Researcher: The target is a YopX domain-containing protein from Bacillota.

Its sequence is: MRMKTGKYYIGDPCYVVEDQNDWIKLLEDTNYFENKNQSYKGQPIYCGGTAYGDGCYESNKGKCYGVDAGLLGIMPVEVIDIPETEAEFLGSIETFDKDFDVEIGKGLFIFGDIIIDTRE

The starting binder is a nanobody: QVKLEESGGGLVQAGRSLRLSCAASEHLESFTPMGWFRQAPGKERESVAVIWIKSGSTSYADSVKGRFTISRDNAKKTLYLQMNSLKPEDTAVYYCAAADRSSGYRLSWGQGTQVTVSS

Folding the sequences together gives this model.
Amino acid sequence: MRMKTGKYYIGDPCYVVEDQNDWIKLLEDTNYFENKNQSYKGQPIYCGGTAYGDGCYESNKGKCYGVDAGLLGIMPVEVIDIPETEAEFLGSIETFDKDFDVEIGKGLFIFGDIIIDTRE
Amino acid sequence: QVKLEESGGGLVQAGRSLRLSCAASEHLESFTPMGWFRQAPGKERESVAVIWIKSGSTSYADSVKGRFTISRDNAKKTLYLQMNSLKPEDTAVYYCAAADRSSGYRLSWGQGTQVTVSS
């Protein structure tokens, strides 16, 4: 799947969707993130379940990502509900200078050159 | 109500070290991550270091990697930031922060402690 150049949050979506009604609607609209095409506030997002649920999972870049809803994903910074500085505390804020490929499946997360393999 | 109280800030010469402390009103195990932010004059607040309490995993801003170390003492309900090889660019107000699972991961903040690094 192809995403546009831009600035993105990578991490557990539960940290950056503050309103409980928005969270419930997001779960319903995405079929608990099982849908291949996901959106939030009119923008494409991609989230999925980690292999072992909650925990802390390291990327190929050495960054540790905390998980409290058993999820990891990528969301444009325009749609997250908290400031980028706080989001970077809970996950990472990444800038992609070109369009990039995203793949999520069976606990493997690929966001351009960032790889988080939660199966290990 | 969770309270976070920072201490250990002050004036320090470049190249020297300083250790910040953050006393929590609750057991640290009730938080998911804890960490340190800083805000320099005229700049936005930025994340400095984070520790995920259950796993002990840590992450650091690129500007402080290799110089700063986050740690904790669960028995004392205290989070630490060891700051080595300080630079004038590290001058900022430093804030302790924690995410509270019971509050839906809303961040709790300390009042901040000033660190000033002179050349």
């Amino acid at each position: 799947m192809r995403m546009k150049t831009g600035k993105y949050y990578i991490g557990d979506p539960c940290y950056v969707v503050e309103d409980q009604n928005d969270w419930i609607k997001l779960l319903e609209d995405t079929n608990y993130f099982e849908n291949k095409n996901q959106s939030y506030k009119g923008q494409p997002i991609y989230c999925g379940g980690t292999a072992y649920g909650d925990g802390c999972y390291e990327s190929n870049k050495g960054k540790c990502y905390g998980v409290d809803a058993g999820l990891l994903g990528i969301m444009p910074v325009e749609v997250i509900d908290i400031p980028e500085t706080e989001a970077e505390f809970l996950g990472s804020i990444e800038t992609f200078d070109k369009d990039f490929d995203v793949e999520i499946g069976k606990g493997l997360f690929i966001f351009g050159d960032i790889i988080i393999d939660t199966r290990e | 109500q969770v309270k976070l109280e920072e201490s250990g800030g002050g004036l320090v010469q470049a190249g020297r070290s300083l250790r910040l402390s953050c006393a929590a009103s609750e057991h640290l195990e009730s938080f998911t991550p804890m960490g340190w932010f800083r805000q320099a004059p005229g700049k936005e607040r930025e994340s400095v270091a984070v520790i995920w309490i259950k796993s002990g995993s840590t992450s650091y801003a690129d500007s402080v990697k290799g110089r700063f170390t986050i740690s904790r003492d669960n028995a004392k309900k205290t989070l630490y930031l060891q700051m080595n090889s300080l630079k004038p660019e590290d001058t900022a107000v430093y804030y302790c922060a924690a995410a509270d699972r019971s509050s839906g991961y809303r961040l709790s903040w300390g009042q901040g402690t000033q660190v000033t690094v002179s050349s």

Where is the site?

Modeller: It spans the target's helical residues Cys14, Tyr15, Thr85, Glu86, Phe89 and Leu90, strand residues Gly55, Cys56, Gly62, Lys63, Cys64 and Gly66, and loop residue Asp68. Numbering runs sequentially along each chain, not by an antibody scheme. All structures and outcomes here are computed predictions, untested by experiment.

Researcher: Each mutant is built on and compared with the best design so far, the reference. What does Ser59→Pro/Tyr105→Asp do to the nanobody?

Modeller: Ser59 in CDR2 grazes target Lys63 and Cys64, while Tyr105 in CDR3 rests against target Cys14, Tyr15 and Asp68. Predicted affinity decreases sharply, and no reliable pose emerges. Aspartate may repel Asp68, or proline may distort the backbone.

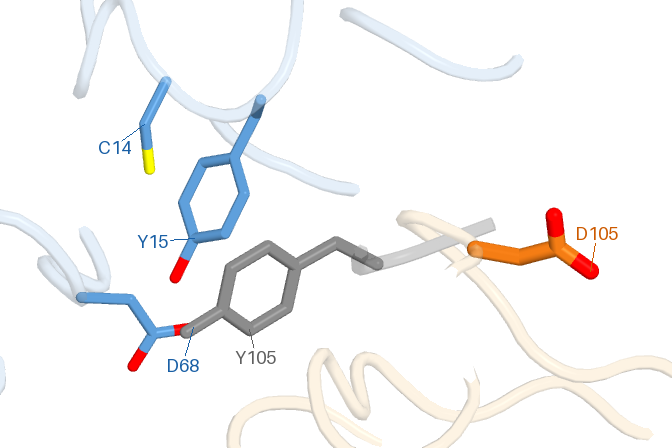
Tyr105→Asp is shown with target Cys14, Tyr15 and Asp68, with the old side chain gray, the new one orange and target residues blue. Dashes in these pictures mark polar contacts in a single prediction; a bond that most other predictions lack is treated as absent in the text.

Researcher: What about Thr32→Ala in CDR1?

Modeller: Thr32 lies against target Asp68. Predicted affinity increases, making this the reference. Alanine only brushes Asp68, and binder Pro33 gains target Leu90, although framework Ser47 and Trp109 lose their contacts. A smaller residue may let the loop settle closer.

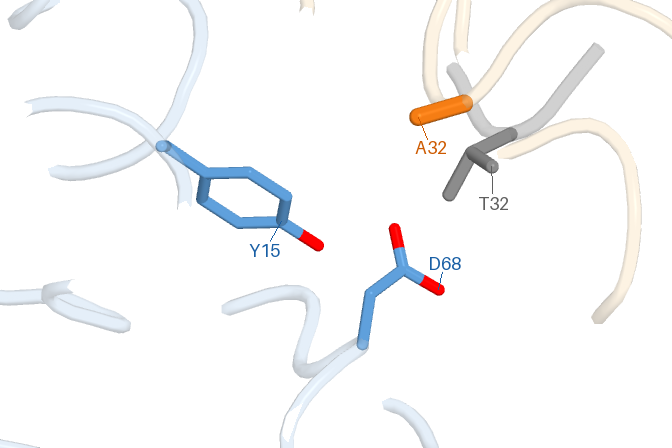
Thr32→Ala is shown with target Tyr15 and Asp68.

Researcher: And Ala97→Gly/Arg106→Ile in CDR3?

Modeller: Ala97 skims target Phe89, and Arg106 skims target Glu18 and Glu86. There is a large decrease in predicted affinity, with no dependable pose. Glycine may loosen the loop's base, or losing a positive charge near two glutamates may matter.

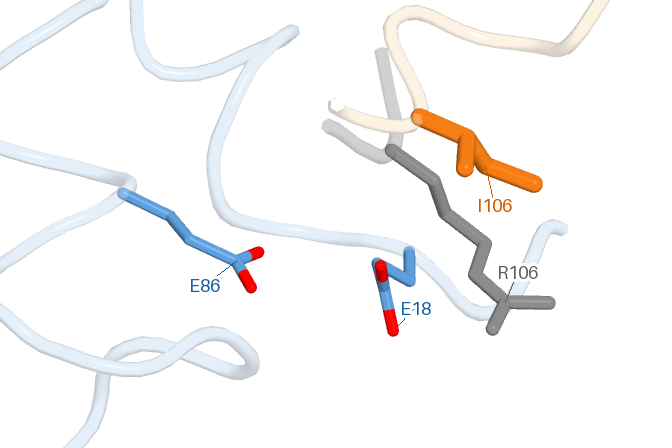
Arg106→Ile is shown with target Glu18 and Glu86.

Researcher: How does Leu107→Phe fare?

Modeller: Leu107, in CDR3, sits against target Glu86 and Phe89. Predicted affinity decreases. The ring keeps both partners and adds target Leu90, so the contacts alone do not explain the loss.

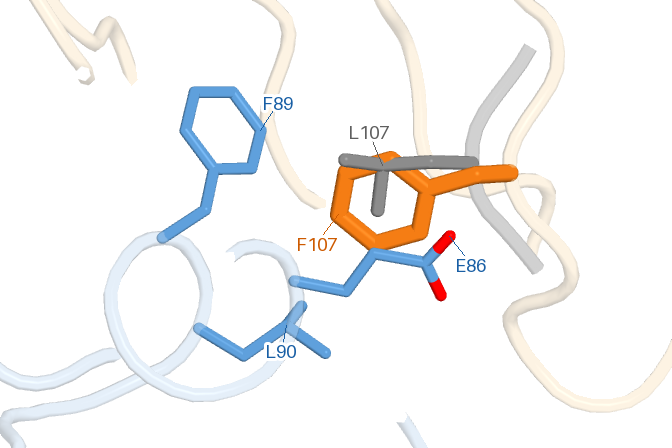
Leu107→Phe is shown with target Glu86, Phe89 and Leu90.

Researcher: What happens with Trp52→Phe in CDR2?

Modeller: Trp52 spans target Tyr15, Cys56, Gly66 and Leu90. Predicted affinity decreases greatly, and the binder cannot be placed with confidence. With these particular neighbours, the smaller ring may fit that surface poorly.

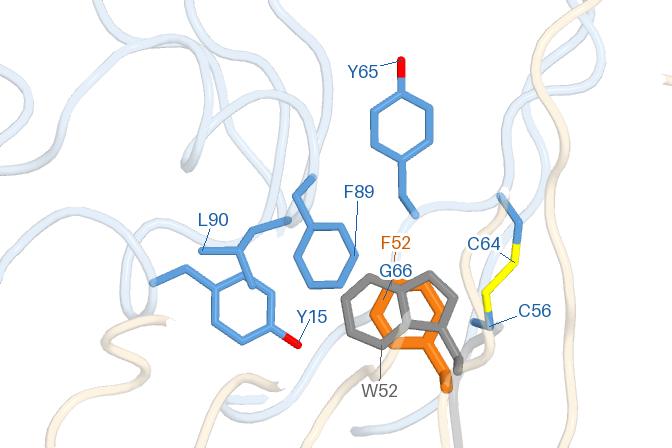
Trp52→Phe is shown among target residues including Tyr15, Cys56, Gly66 and Leu90.

Researcher: And Tyr105→Ile/Leu107→Ile?

Modeller: In the reference, Tyr105 meets target Cys14, Tyr15, Asp68 and Leu90, and Leu107 meets Glu86 and Phe89. Predicted affinity decreases steeply. Ile107 adds Leu90 and binder Ala97 gains Phe89, but Ile105 loses Cys14 and Asp68, and binder Ser59 loses a hydrogen bond to the backbone of target Cys64. Tyrosine's reach may be missed, though neither mutation is isolated.

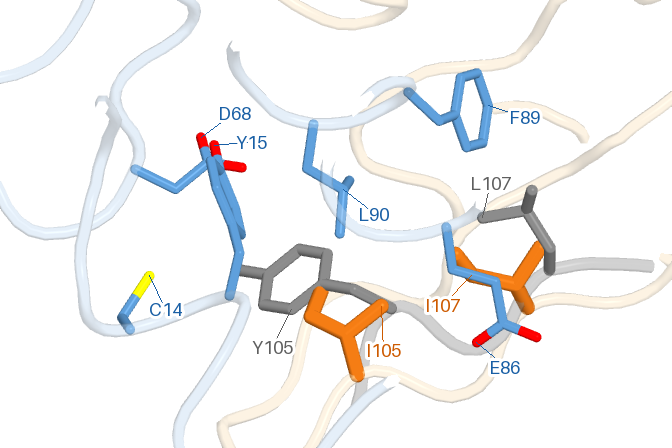
Tyr105→Ile/Leu107→Ile is shown with target Cys14, Tyr15, Asp68, Glu86, Phe89 and Leu90.

Researcher: What does Ser102→Asn do?

Modeller: Ser102, in CDR3, has no lasting contact with the target. Predicted affinity is essentially unchanged, so the reference stays. Asparagine finds no steady partner either, and the Ser59 hydrogen bond disappears at no evident cost.

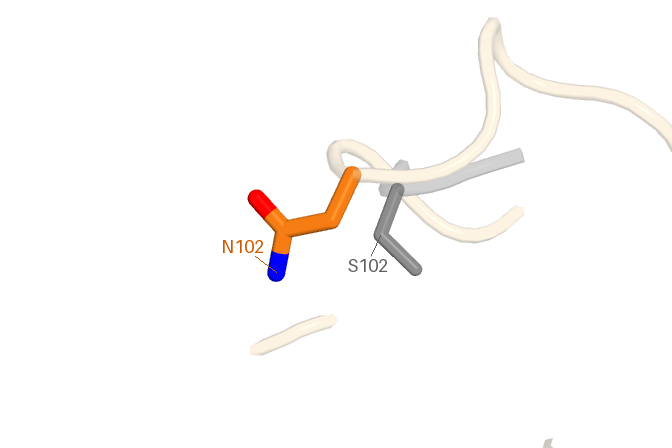
Ser102→Asn is shown with no target residue near enough to draw.

Researcher: And Pro33→Ile in CDR1?

Modeller: Pro33 leans on target Phe89 and Leu90. Predicted affinity decreases sharply, with no trustworthy pose. A bulkier, branched side chain may crowd this spot despite being hydrophobic.

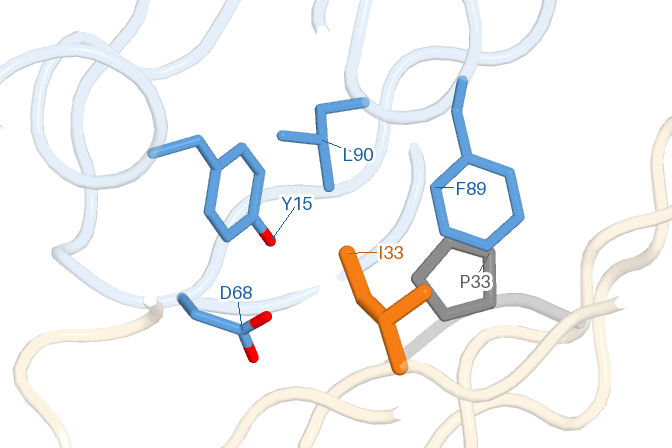
Pro33→Ile is shown with target Tyr15, Asp68, Phe89 and Leu90.

Researcher: What about Ser30→Asp/Arg106→Lys?

Modeller: Ser30 in CDR1 has no stable partner, and Arg106 only grazes target Glu18 and Glu86. Predicted affinity holds about level, and neither mutation is kept. Binder Trp109 regains Glu86, but neither new residue engages the target steadily, which may explain the tolerance.

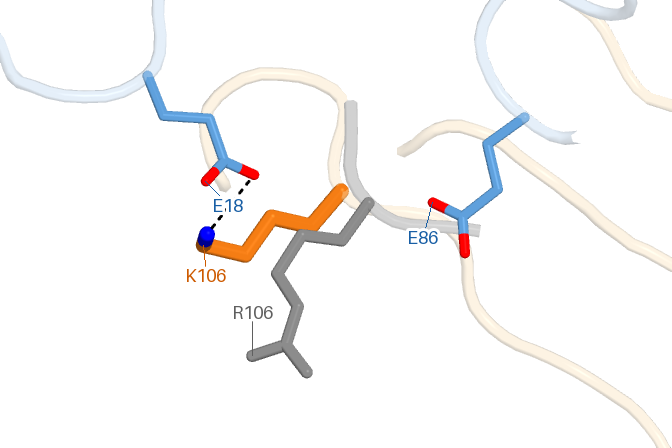
Arg106→Lys is shown with target Glu18 and Glu86.

Researcher: How about Gly35→Leu/Leu107→Asn?

Modeller: Gly35 in CDR1 lightly touches target Phe89, while Leu107 rests on both Phe89 and Glu86. A large decrease in predicted affinity follows, without a reliable pose. Leucine may not fit in glycine's place, and polar asparagine may suit the target's aromatic ring poorly.

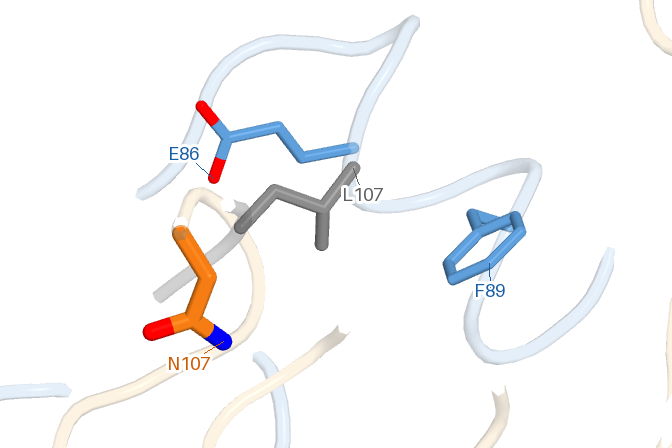
Leu107→Asn, laid onto the earlier design's pose, is shown with target Glu86 and Phe89.

Researcher: And Ala99→Val/Leu107→Phe?

Modeller: Ala99 in CDR3 just reaches target Phe89 and Leu90, and Leu107 contacts Glu86 and Phe89. Predicted affinity increases, and both mutations join the reference. Val99 presses against Phe89 and Leu90, Phe107 adds Leu90, and binder Trp109 regains Glu86. Since Leu107→Phe alone is unfavorable on the same reference, valine makes the difference, perhaps by filling space beside the ring.

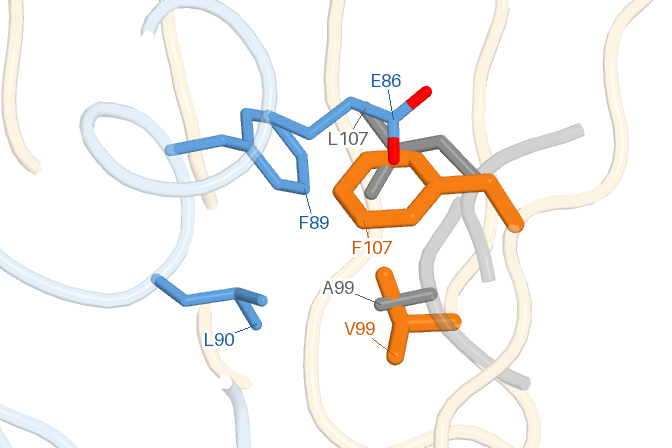
Ala99→Val/Leu107→Phe is shown with target Glu86, Phe89 and Leu90.

Researcher: What does Ser57→Gly do in CDR2?

Modeller: Ser57 lies against target Cys56 and Cys64. The mutant's predicted affinity increases, so it becomes the reference. Glycine hardly touches either cysteine, while binder Tyr105 gains a hydrogen bond to target Asp68. Removing the side chain may let the surrounding interface settle better.

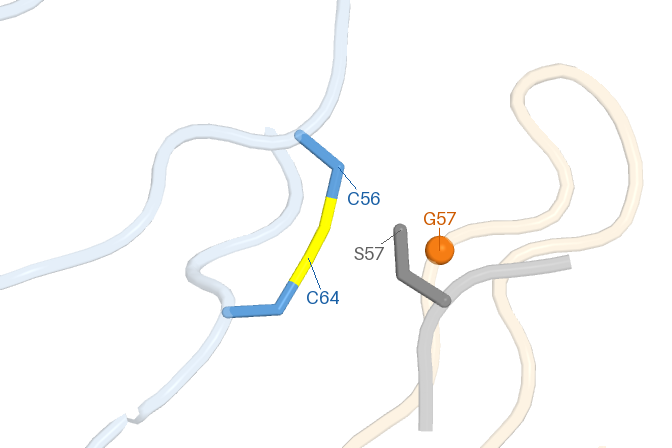
Ser57→Gly is shown with target Cys56 and Cys64.

Researcher: And Met34→Phe/Phe107→Leu?

Modeller: Met34 in CDR1 brushes target Phe89, and Phe107 covers Glu86, Phe89 and Leu90. Predicted affinity decreases greatly. Both positions keep their partners and binder Ala32 gains target Tyr15, but binder Trp52 loses Tyr15 and Leu90, and Ser59 loses its hydrogen bond. Position 34 usually faces a nanobody's core, so a ring there might shift the loops, though either mutation could be responsible.

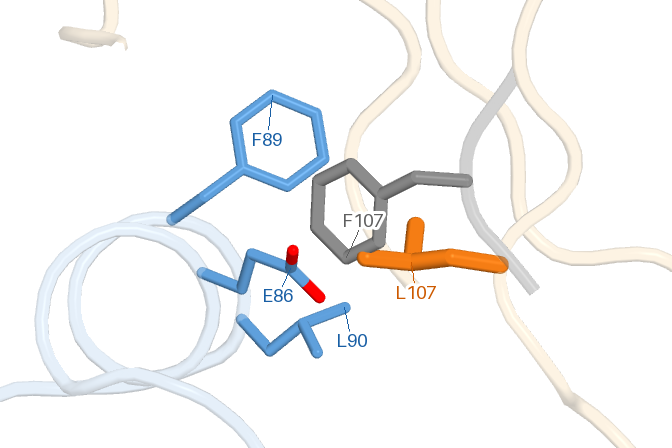
Phe107→Leu is shown with target Glu86, Phe89 and Leu90.

Researcher: What happens with Tyr105→Ala?

Modeller: Tyr105 contacts target Cys14, Tyr15 and Asp68, hydrogen bonding to the last. Predicted affinity decreases steeply. Backbone hydrogen bonds form between binder Ala105 and target Tyr15, and between binder Gly104 and target Cys14, but apparently cannot replace the ring and its hydroxyl.

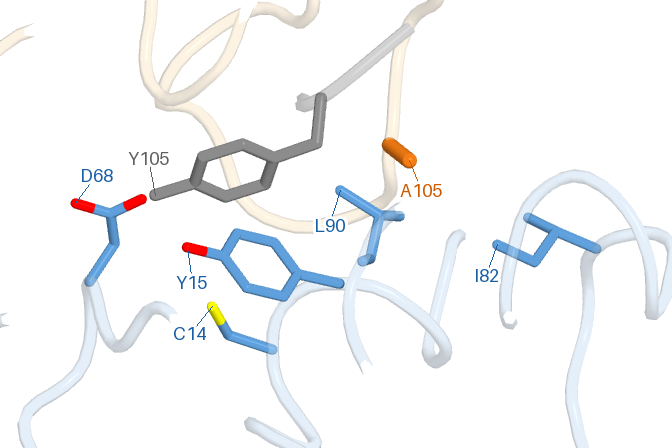
Tyr105→Ala is shown with target Cys14, Tyr15, Asp68, Ile82 and Leu90.

Researcher: How does Ala32→Ser/Trp52→Phe fare?

Modeller: Ala32 grazes target Asp68, and Trp52 covers target Tyr15, Cys56, Gly66 and Leu90. The decrease in predicted affinity is large. Ser32 hydrogen bonds to Asp68, while binder Tyr105 and Ser59 lose their hydrogen bonds, and neither Phe52 nor Val99 holds Leu90. Serine may compete with Tyr105 for Asp68, but its effect is not separated from the ring change.

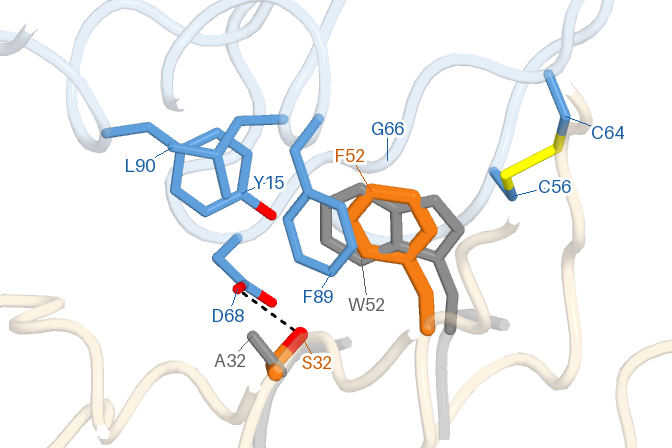
Ala32→Ser/Trp52→Phe is shown among target residues including Tyr15, Cys56, Asp68 and Leu90.

Researcher: How does Pro33→Ala/Trp52→Phe fare?

Modeller: Pro33 rests on target Phe89 and Leu90, sharing Leu90 with Trp52. Predicted affinity increases, and the pair is carried forward. Ala33 touches both only lightly, and Phe52 keeps all of tryptophan's partners. Binder Ser55 gains target Gly55, and Ser59 switches its hydrogen bond from target Cys64 to Lys63. Given the other Phe52 mutants, alanine may help the smaller ring seat itself, though no mutant tests it alone.

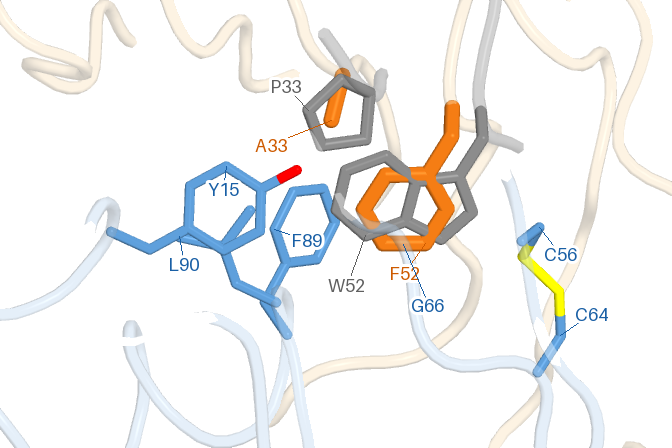
Pro33→Ala/Trp52→Phe is shown among target residues including Tyr15, Cys56, Phe89 and Leu90.

Researcher: And Thr58→Met/Ser59→Tyr in CDR2?

Modeller: Thr58 skims target Cys64, and Ser59 hydrogen bonds to target Lys63. Predicted affinity decreases sharply. Met58 remains peripheral, while Tyr59 lies against Lys63 without that bond. Trading a small polar contact for bulk may be the cost, though methionine could contribute.

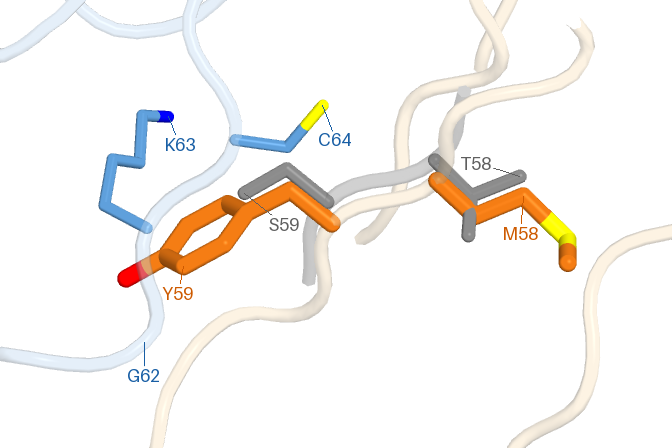
Thr58→Met/Ser59→Tyr is shown with target Gly62, Lys63 and Cys64.

Researcher: Which design is best overall?

Modeller: The one carrying Thr32→Ala/Pro33→Ala/Trp52→Phe/Ser57→Gly/Ala99→Val/Leu107→Phe. Its predicted affinity increases greatly over the start, and its interface is modelled with confidence.

Its sequence is: QVKLEESGGGLVQAGRSLRLSCAASEHLESFAAMGWFRQAPGKERESVAVIFIKSGGTSYADSVKGRFTISRDNAKKTLYLQMNSLKPEDTAVYYCAAVDRSSGYRFSWGQGTQVTVSS

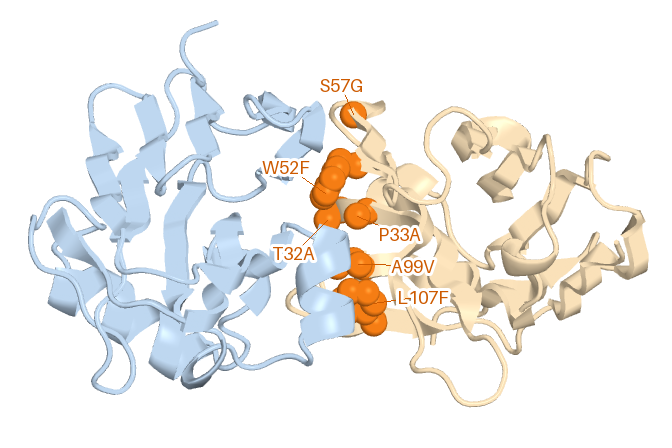
The whole final complex is shown with the target pale blue, the binder pale orange and side chains that differ from the start as orange spheres.

Researcher: What does this target want from a binder?

Modeller: The predictions favor hydrophobic cover for target Phe89, supplied by binder Val99 and Phe107 alongside framework Phe37, Ser47 and Val50, with Trp109 against target Glu86. They favor an aromatic ring at binder position 52 across target Tyr15, Cys56, Gly66 and Leu90. Tyrosine suits position 105, meeting target Cys14 and Tyr15 and hydrogen bonding to Asp68, which also forms a salt bridge with binder Arg101.

Around these, the predictions favor small binder residues: alanine at 32 and 33, glycine at 57 and probably serine at 59. They argue against branched bulk at 33, removing the tyrosine at 105 and, less certainly, enlarging 34 or 35 or making 107 polar. Rings are best chosen together with their neighbours, since Phe107 is favored here only alongside Val99, and Phe52 only alongside Ala33.